# Designing an antibody Fv against Sulfolobaceae ubiquitin

Target ubiquitin (residues unprefixed): MVEVRFKGPLSQFFGASVSVQDCGEVSELLAKLDKGGTLTKEGKIRPGLLVLINGKDWRLHLGPVGLTDIVEVIPVNHGG

Starting Fv (heavy chain H:, light chain L:, each numbered sequentially): VH: QVQLVQSGAELKKPGSSVKVSCKASGYSLTEYAMNWVKQAPGQGLEWIGRIDPQYNEIHYNQDFKDKATLTVDKSTNTAYMELSSLRSEDTAVYYCARYGLTGKADWGQGTLVTVSS VL: DIQMTQSPSTLSASVGDRVTITCKASENDFLPLSWYQQKPGKAPKLLIYGDDNLQTGVPSRFSGSGSGTDFTLTISSLQPDDFATYYCGQTIWTPHTFGQGTKVEVK

The two are predicted to dock like this:
């Protein structure tokens, strides 16, 4: 199961952690979990979200997210 | 279909208190935070605070932490906001609102509180 | 705190005009933005959520755009029902904050 961890205000809306049975691109995974267009826009991860796969920027991850991977979704806040 | 129905208008004297109700239908108050918003006459919108029954959390705007008290009655699916030590600047329309992170929202019809000497 | 600054504060327009209202955030945060319409004596009515998503029942002449710190509400052809006050808002970070409002009035 892919574990998706939501940080900051996202955790109170999506829960702190969600497990999914999906092996695919992280952007597609987040689109499936999305509510009200919070995480993605036109299939792309929204600006201002830091998305990590196993502690590294998602763009450094080659290929689809595997079932043992941990995805973290962190909304950026500069004032705080 | 979500609806938020607020209690009626209040005319109050300075120094008293008022408790505004917001009855929710179409969902359980335990599923979403309830927000309260002030609009003074001719002014914009000012967030008072939110109560999140799911996590037993209440967050107040610093400007209202000594003015407003937020509660929920789960058995009647009703949120409450109490304003204490009323003064003339507390005269406003007060809204309850349920909104998500993207601003998708349902608003109550508003409750006018008038504080007059 | 994230301040939301609207421009203009008041706008005089005629039916059929293209109307543009801007909202600027004080911080470049994760900030899906909403737009509301309010008429005197009424609650705010949601028009746009998450920058550019049109709320059900809102006419397609309304649209939202922008990202980062700069956001726009556009009315492509102003109708008589559109004379109102408009607010932007963010509901991500506490305290939740709204723009000061833009009154769209008859020229």
């Amino acid at each position: 199961m892919v574990e998706v961890r939501f940080k900051g205000p996202l955790s109170q809306f999506f829960g702190a952690s969600v497990s999914v049975q999906d092996c695919g691109e992280v952007s597609e995974l987040l689109a499936k979990l999305d509510k009200g267009g919070t995480l993605t826009k036109e299939g792309k991860i929204r600006p201002g979200l830091l998305v990590l796969i196993n502690g590294k920027d998602w763009r450094l991850h080659l290929g689809p997210v595997g079932l043992t991977d941990i995805v973290e979704v962190i909304p950026v806040n500069h004032g705080g | 279909q979500v609806q938020l129905v607020q209690s009626g208008a209040e005319l109050k004297k300075p120094g008293s208190s008022v408790k505004v109700s917001c009855k929710a239908s179409g969902y359980s108050l335990t599923e979403y935070a309830m927000n309260w918003v002030k609009q003074a006459p001719g002014q914009g919108l000012e967030w008072i605070g939110r109560i999140d029954p799911q996590y037993n959390e209440i967050h107040y705007n610093q400007d209202f932490k000594d003015k407003a008290t937020l509660t929920v009655d789960k058995s009647t699916n009703t949120a409450y906001m109490e304003l204490s030590s009323l003064r003339s600047e507390d005269t406003a329309v007060y809204y309850c609102a349920r909104y998500g992170l993207t601003g998708k929202a349902d608003w109550g019809q508003g409750t006018l509180v008038t504080v007059s000497s | 705190d994230i301040q939301m600054t609207q421009s203009p504060s008041t706008l005089s327009a005629s039916v059929g005009d293209r109307v543009t209202i801007t909202c600027k955030a004080s911080e470049n945060d994760f900030l899906p933005l909403s737009w509301y319409q309010q008429k005197p004596g009424k609650a705010p009515k949601l028009l746009i959520y998450g920058d550019d998503n049109l709320q059900t029942g809102v006419p397609s002449r309304f649209s939202g755009s922008g990202s980062g710190t700069d956001f726009t509400l556009t009315i492509s052809s102003l109708q008589p029902d559109d004379f109102a006050t408009y607010y932007c808002g963010q509901t991500i970070w506490t305290p939740h904050t709204f723009g000061q409002g833009t009154k769209v009035e008859v020229k």

All structures and binding outcomes here were computed rather than measured.

## 1. H:L101I + L:W93I

I'd call H:L101I + L:W93I a heavy loser for predicted binding. In the starting design, H:L101 in CDR-H3 rested against L10, F13 and T38, while L:W93 in CDR-L3 covered P9, P75, V76 and N77. The variant could not be placed reliably. Isoleucine cannot match tryptophan's broad ring, a plausible cause, although neither swap was tested alone.

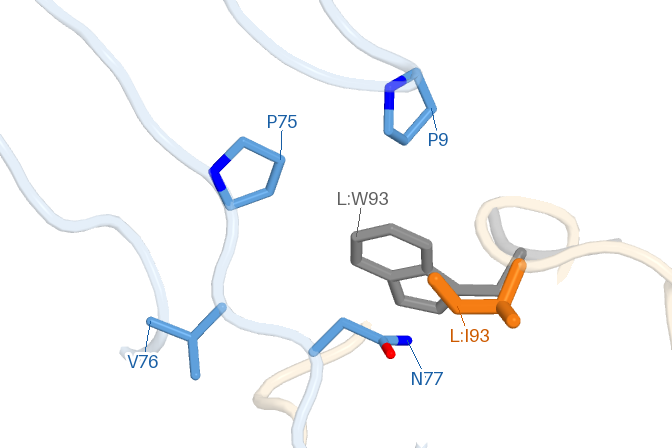
L:W93I laid onto the earlier pose near P9, P75, V76 and N77, with the old side chain gray, the new orange and target residues blue. The close-ups each come from a single predicted structure, whose polar contacts are dashed; the text goes by what most predictions agree on, which may be fewer bonds.

## 2. L:D52T + L:W93S

Introducing L:D52T + L:W93S brought a steep decline in predicted binding. Threonine removed the CDR-L2 charge that had paired with K41, and serine left little to cover P9 and P75. No trustworthy pose emerged. Either loss could have mattered, but both variants lacking the tryptophan had now fared badly.

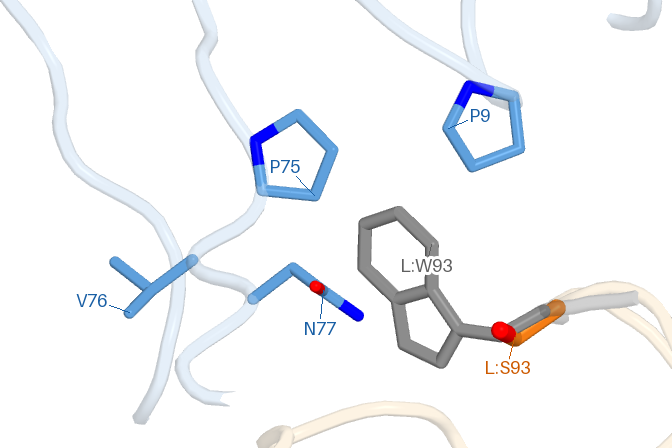
L:W93S laid onto the earlier pose beside P9, P75, V76 and N77.

## 3. H:L101V

With H:L101V, the binder was predicted to bind about equally well. The shorter valine gave up L10 but kept F13 and T38, adding a backbone hydrogen bond to T38, while H:T102 reached K35. This tolerance of a branched aliphatic residue cast further suspicion on L:W93I in variant 1. The starting design remained the incumbent.

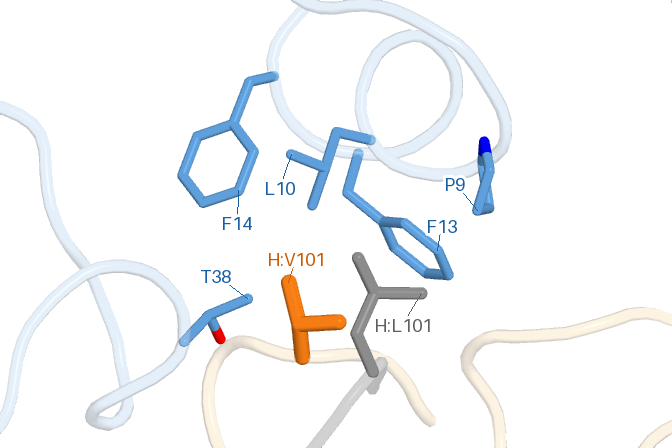
H:L101V among P9, L10, F13, F14 and T38.

## 4. L:F30L

L:F30L against the incumbent gave the incumbent a large advantage in predicted binding. The CDR-L1 phenylalanine had nestled among T38, R46, G48, L49 and P75, its backbone hydrogen-bonded to that of V76. This swap alone left the pose uncertain. Since leucine is also hydrophobic, the site probably needed the ring's size and flat shape.

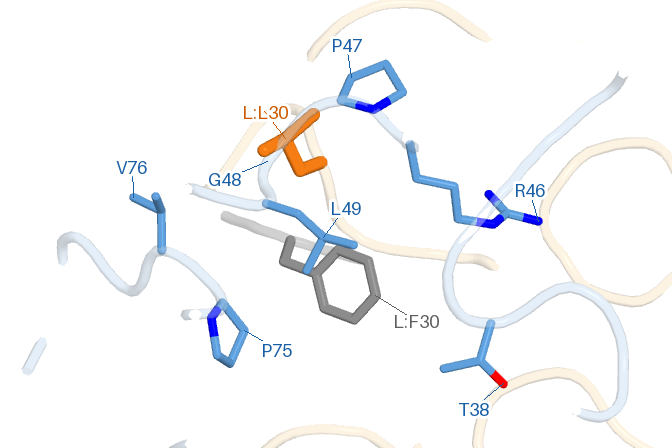
L:F30L laid onto the earlier pose among T38, R46, G48, L49, P75 and V76.

## 5. H:Y99L

The predicted binding call for H:Y99L was a gain. Neither residue at this CDR-H3 position made lasting contact with the target. Elsewhere, H:T102 met K35, the L:G50 backbone hydrogen-bonded to K41, and L:N53 bonded to the G36 backbone. The effect was presumably indirect, perhaps through how the loops settled. This variant became the incumbent.

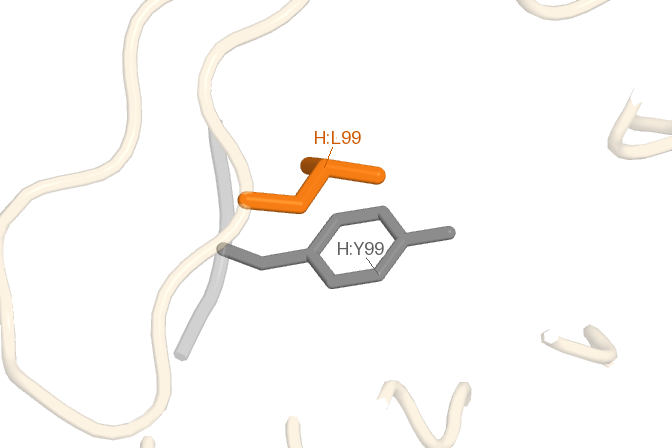
H:Y99L, with no target residue near enough to draw.

## 6. H:R50P + L:N28Y

H:R50P + L:N28Y seemed to diminish predicted affinity. Proline removed a CDR-H2 hydrogen bond to Q12. In CDR-L1, tyrosine traded asparagine's bond to the H78 backbone for bonding and packing with N77, which L:W93 no longer touched. Proline may have strained the backbone, or tyrosine may have crowded the tryptophan. Neither was kept.

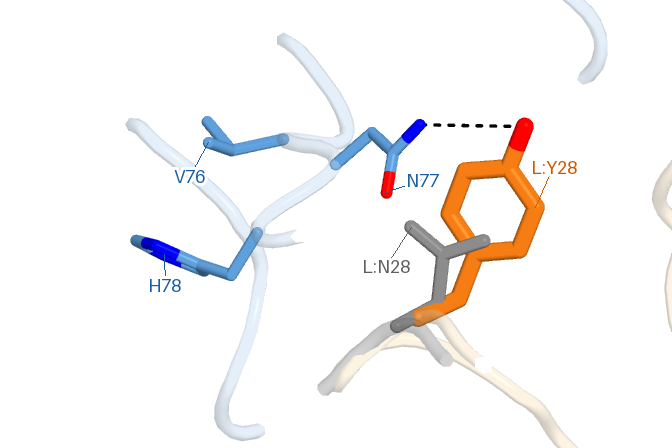
L:N28Y beside V76, N77 and H78.

## 7. H:T102D + L:E27N

I'd call H:T102D + L:E27N a winner for predicted binding. Aspartate lay against K35, as threonine had. L:E27 had brushed H78 and G80, and asparagine brushed G79 and G80, while H:L101 lost T38. These contacts hardly explained the gain. An acid near K35 might have helped, though no salt bridge appeared. Both swaps joined the incumbent.

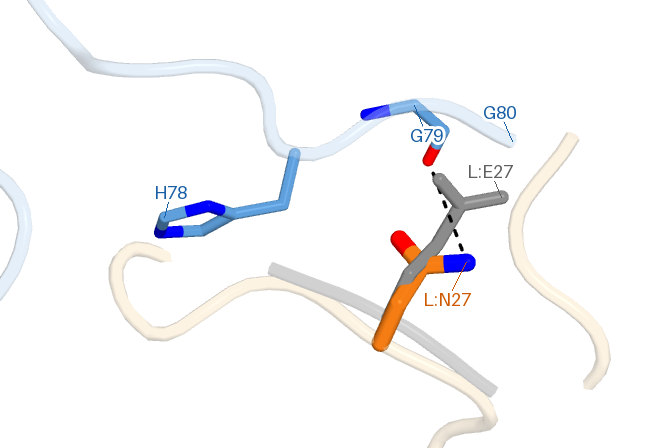
L:E27N near H78, G79 and G80.

## 8. H:H59E + L:F30I + L:D51N

Introducing H:H59E + L:F30I + L:D51N produced a sharp decline in modelled binding, with no dependable pose. H:H59 had only grazed Q12, but L:D51 had formed a salt bridge with R46, and the L:F30 ring had by now reached L10 too. Given variant 4, losing that ring could have been enough, whatever the lost charge cost.

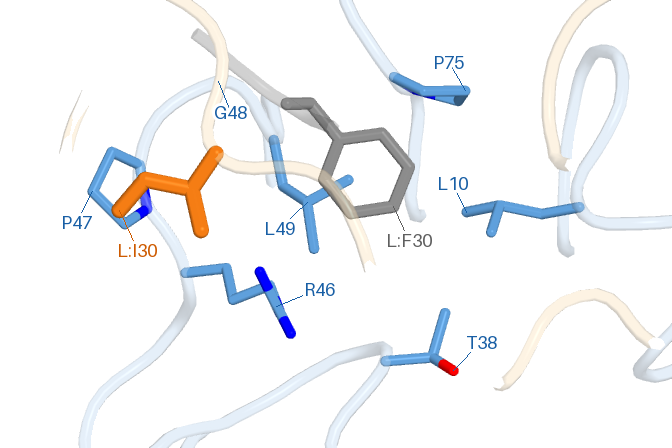
L:F30I laid onto the earlier pose among L10, T38, R46, G48, L49 and P75.

## 9. L:D29F + L:G50K

With L:D29F + L:G50K, the binder was predicted to bind far worse. L:D29 had sat lightly against P47, G48 and H78, while the L:G50 backbone had hydrogen-bonded to K41 and R46. The variant's placement was unreliable. Lysine brought bulk and positive charge toward two basic residues, a likely mismatch, though phenylalanine could also have interfered.

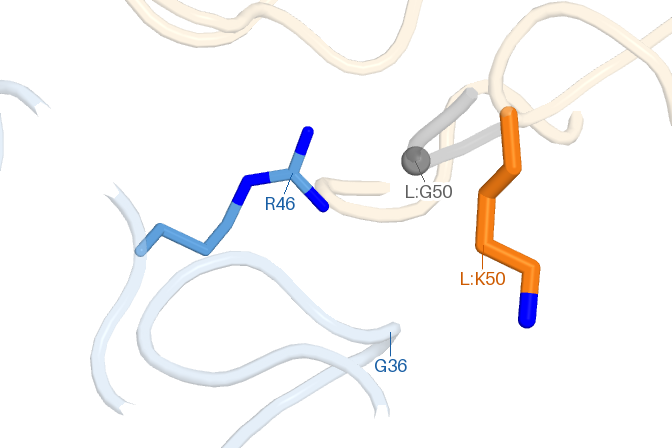
L:G50K near G36 and R46.

## 10. H:L101F + H:D102N + L:F30E

H:L101F + H:D102N + L:F30E against the incumbent left the incumbent far ahead in predicted binding. The heavy-chain swaps enlarged the residue touching F13 and neutralized the one beside K35. Glutamate put a charge in the ring's largely nonpolar site, where burial would probably be costly despite nearby R46. With no credible pose, the individual effects stayed unresolved.

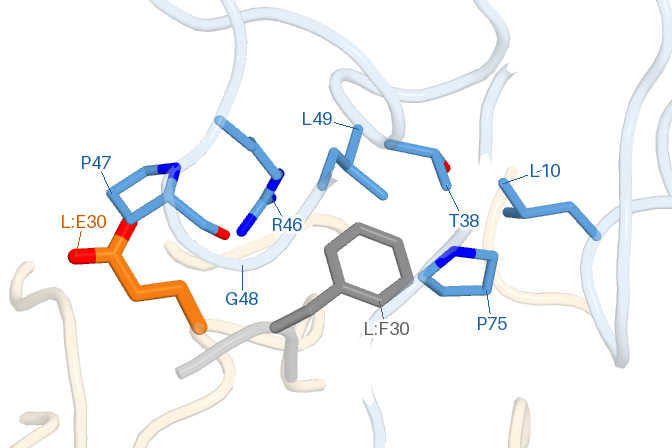
L:F30E laid onto the earlier pose among L10, T38, R46, G48, L49 and P75.

## 11. H:E57H + L:N28F + L:F30M

The predicted binding call for H:E57H + L:N28F + L:F30M was a large loss. H:E57 had been only marginally in touch with Q12, whereas L:N28 had hydrogen-bonded to N77 and the H78 backbone, which a phenylalanine side chain cannot do. The model again found no firm placement. Flexible methionine was probably a poor substitute for the L:F30 ring, though its effect was not isolated.

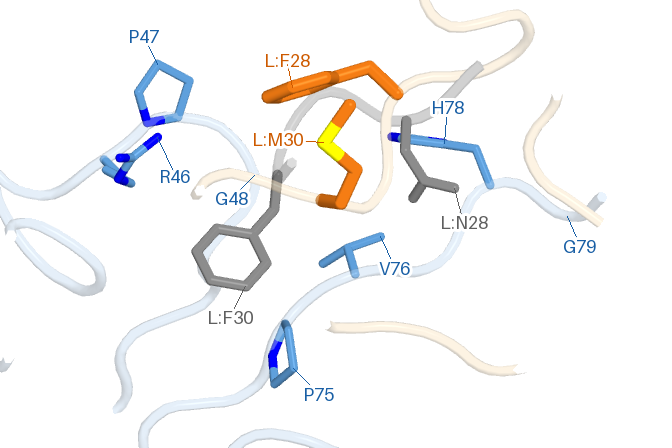
L:F30M + L:N28F laid onto the earlier pose near R46, G48, P75, V76 and H78.

## 12. L:D29E + L:P32L

L:D29E + L:P32L seemed to weaken affinity in the model. The longer glutamate lay against N77 and H78, hydrogen-bonding to the H78 side chain and backbone. Leucine kept proline's contacts with T38 and R46. H:Y55 and H:E57 gained bonds to Q12, and H:L101 reached P9. However, H:D102 lost K35, L:F30 lost L10, and L:N28 lost its H78 backbone bond. This mixed exchange offered no clear explanation, and both swaps were dropped.

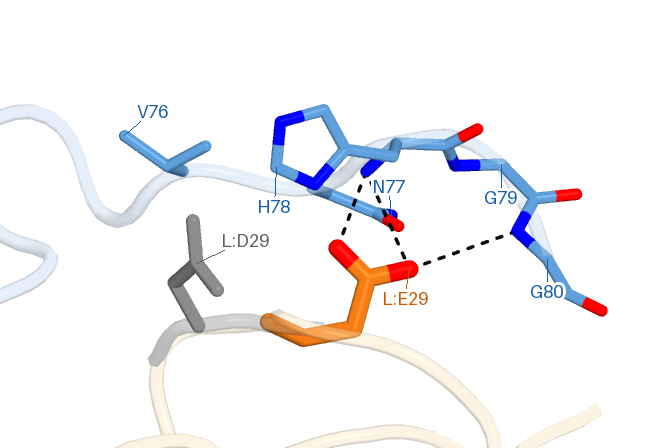
L:D29E near V76, N77, H78, G79 and G80, with the old binder laid onto the new pose.

## 13. L:N27Y + L:F30L

I'd call L:N27Y + L:F30L a loser for predicted binding, by a wide margin. Tyrosine spread along the target's tail from N77 to G80 and hydrogen-bonded to N77, far exceeding asparagine's light touch. Leucine, however, merely skimmed R46 and abandoned the ring's other partners, while L:N28 lost its H78 backbone bond. Extra tail contact apparently could not make up for the vacated site.

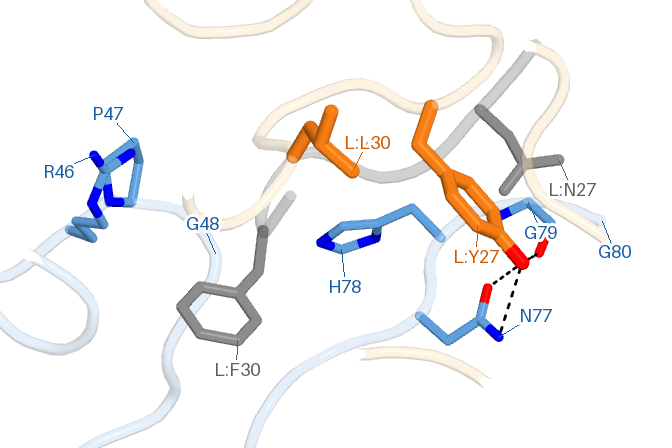
L:F30L + L:N27Y near R46, P47, G48 and the tail from N77 to G80.

## 14. L:D29S + L:P32I + L:I92V

Introducing L:D29S + L:P32I + L:I92V gave an improvement in predicted binding. Serine replaced aspartate's glancing contacts with hydrogen bonds to N77 and the H78 backbone. Isoleucine retained T38 and R46. In CDR-L3, valine only grazed P9, where L:I92 had touched P9 and F13.

H:L101 gained P9 and L10, and H:E57 bonded to Q12, while H:D102 lost K35, L:F30 lost T38, and L:N28 lost its H78 backbone bond. A small, neutral hydroxyl may have suited the tail better than an acid, but no swap could be credited alone. All three entered the incumbent.

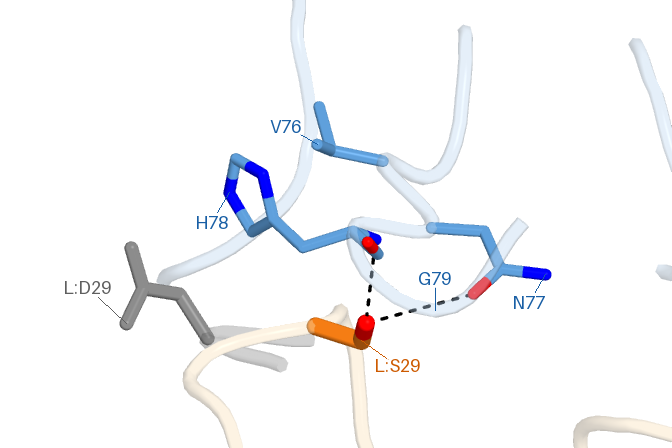
L:D29S near V76, N77, H78 and G79, with the old binder laid onto the new pose.

## 15. H:D52Q + L:N53E

With H:D52Q + L:N53E, the binder was expected to bind about as well as before. Glutamate turned a faint CDR-L2 contact with G36 and K41 into a salt bridge with K41. Glutamine lost aspartate's slight contact with Q12, and the H:R50 bond to Q12 disappeared. The effects may have cancelled, or both been small. The incumbent stayed.

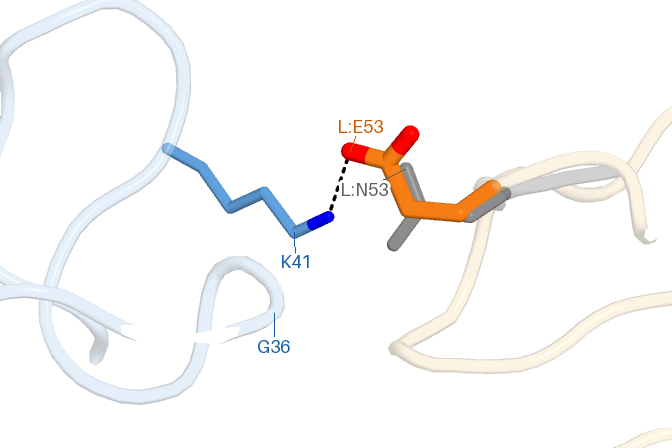
L:N53E beside G36 and K41.

## 16. H:R50S + L:N28D + L:N53T

H:R50S + L:N28D + L:N53T against the incumbent was roughly a tie in predicted binding. Serine gave up the bond to Q12, aspartate preserved the hydrogen bond to H78, and threonine remained just within reach of K41. The arginine thus looked dispensable here, suggesting that variant 6 had suffered from proline or tyrosine specifically. These swaps were not kept.

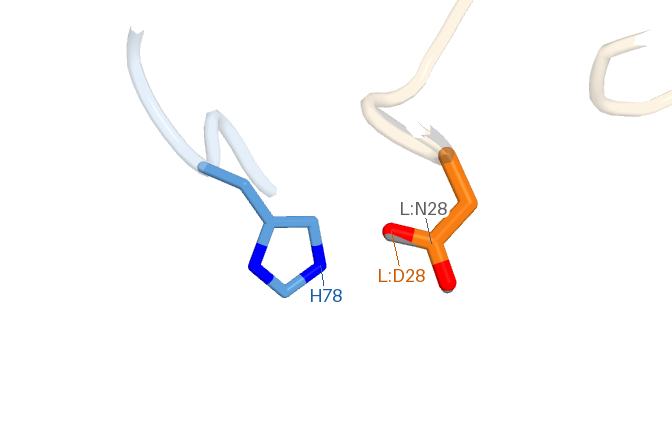
L:N28D beside H78.

## The best design and what the target wants

Variant 14 was the best overall, carrying H:Y99L + H:T102D + L:E27N + L:D29S + L:P32I + L:I92V. It had a confidently modelled interface and was predicted to bind far better than the start.

Final sequence: VH: QVQLVQSGAELKKPGSSVKVSCKASGYSLTEYAMNWVKQAPGQGLEWIGRIDPQYNEIHYNQDFKDKATLTVDKSTNTAYMELSSLRSEDTAVYYCARLGLDGKADWGQGTLVTVSS VL: DIQMTQSPSTLSASVGDRVTITCKASNNSFLILSWYQQKPGKAPKLLIYGDDNLQTGVPSRFSGSGSGTDFTLTISSLQPDDFATYYCGQTVWTPHTFGQGTKVEVK

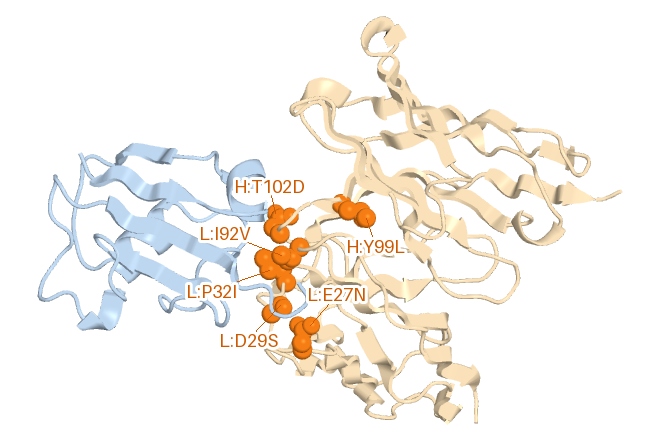
The whole final complex, with the target pale blue, the binder pale orange and side chains changed from the start as orange spheres.

Above all, the predictions favored phenylalanine at L:30, set among L10, R46, G48, L49 and P75, with its backbone bonded to V76. Every variant replacing it fared far worse. They also favored keeping L:W93 across P9, P75, V76 and N77, although its replacements always came with other swaps.

Around these rings, the favored design met K41 and R46 with the acids L:D52 and L:D51 and the backbone of L:G50. It offered the tail small polar residues at L:27, L:28 and L:29, and placed isoleucine at L:32 against T38 and R46. On the heavy chain, leucine or valine suited H:101 near F13, H:D102 ended up against F13 and G36, and H:Y55 and H:E57 hydrogen-bonded to Q12, with H:R50 apparently optional. Leucine was preferred to tyrosine at H:99, despite making no steady contact.

The predictions argued against replacing either ring and, less decisively, against bulky aromatics at L:27 to L:29, lysine at L:50, proline at H:50 or neutralizing the CDR-L2 acids. Added contacts at the edges did not by themselves bring better predicted binding.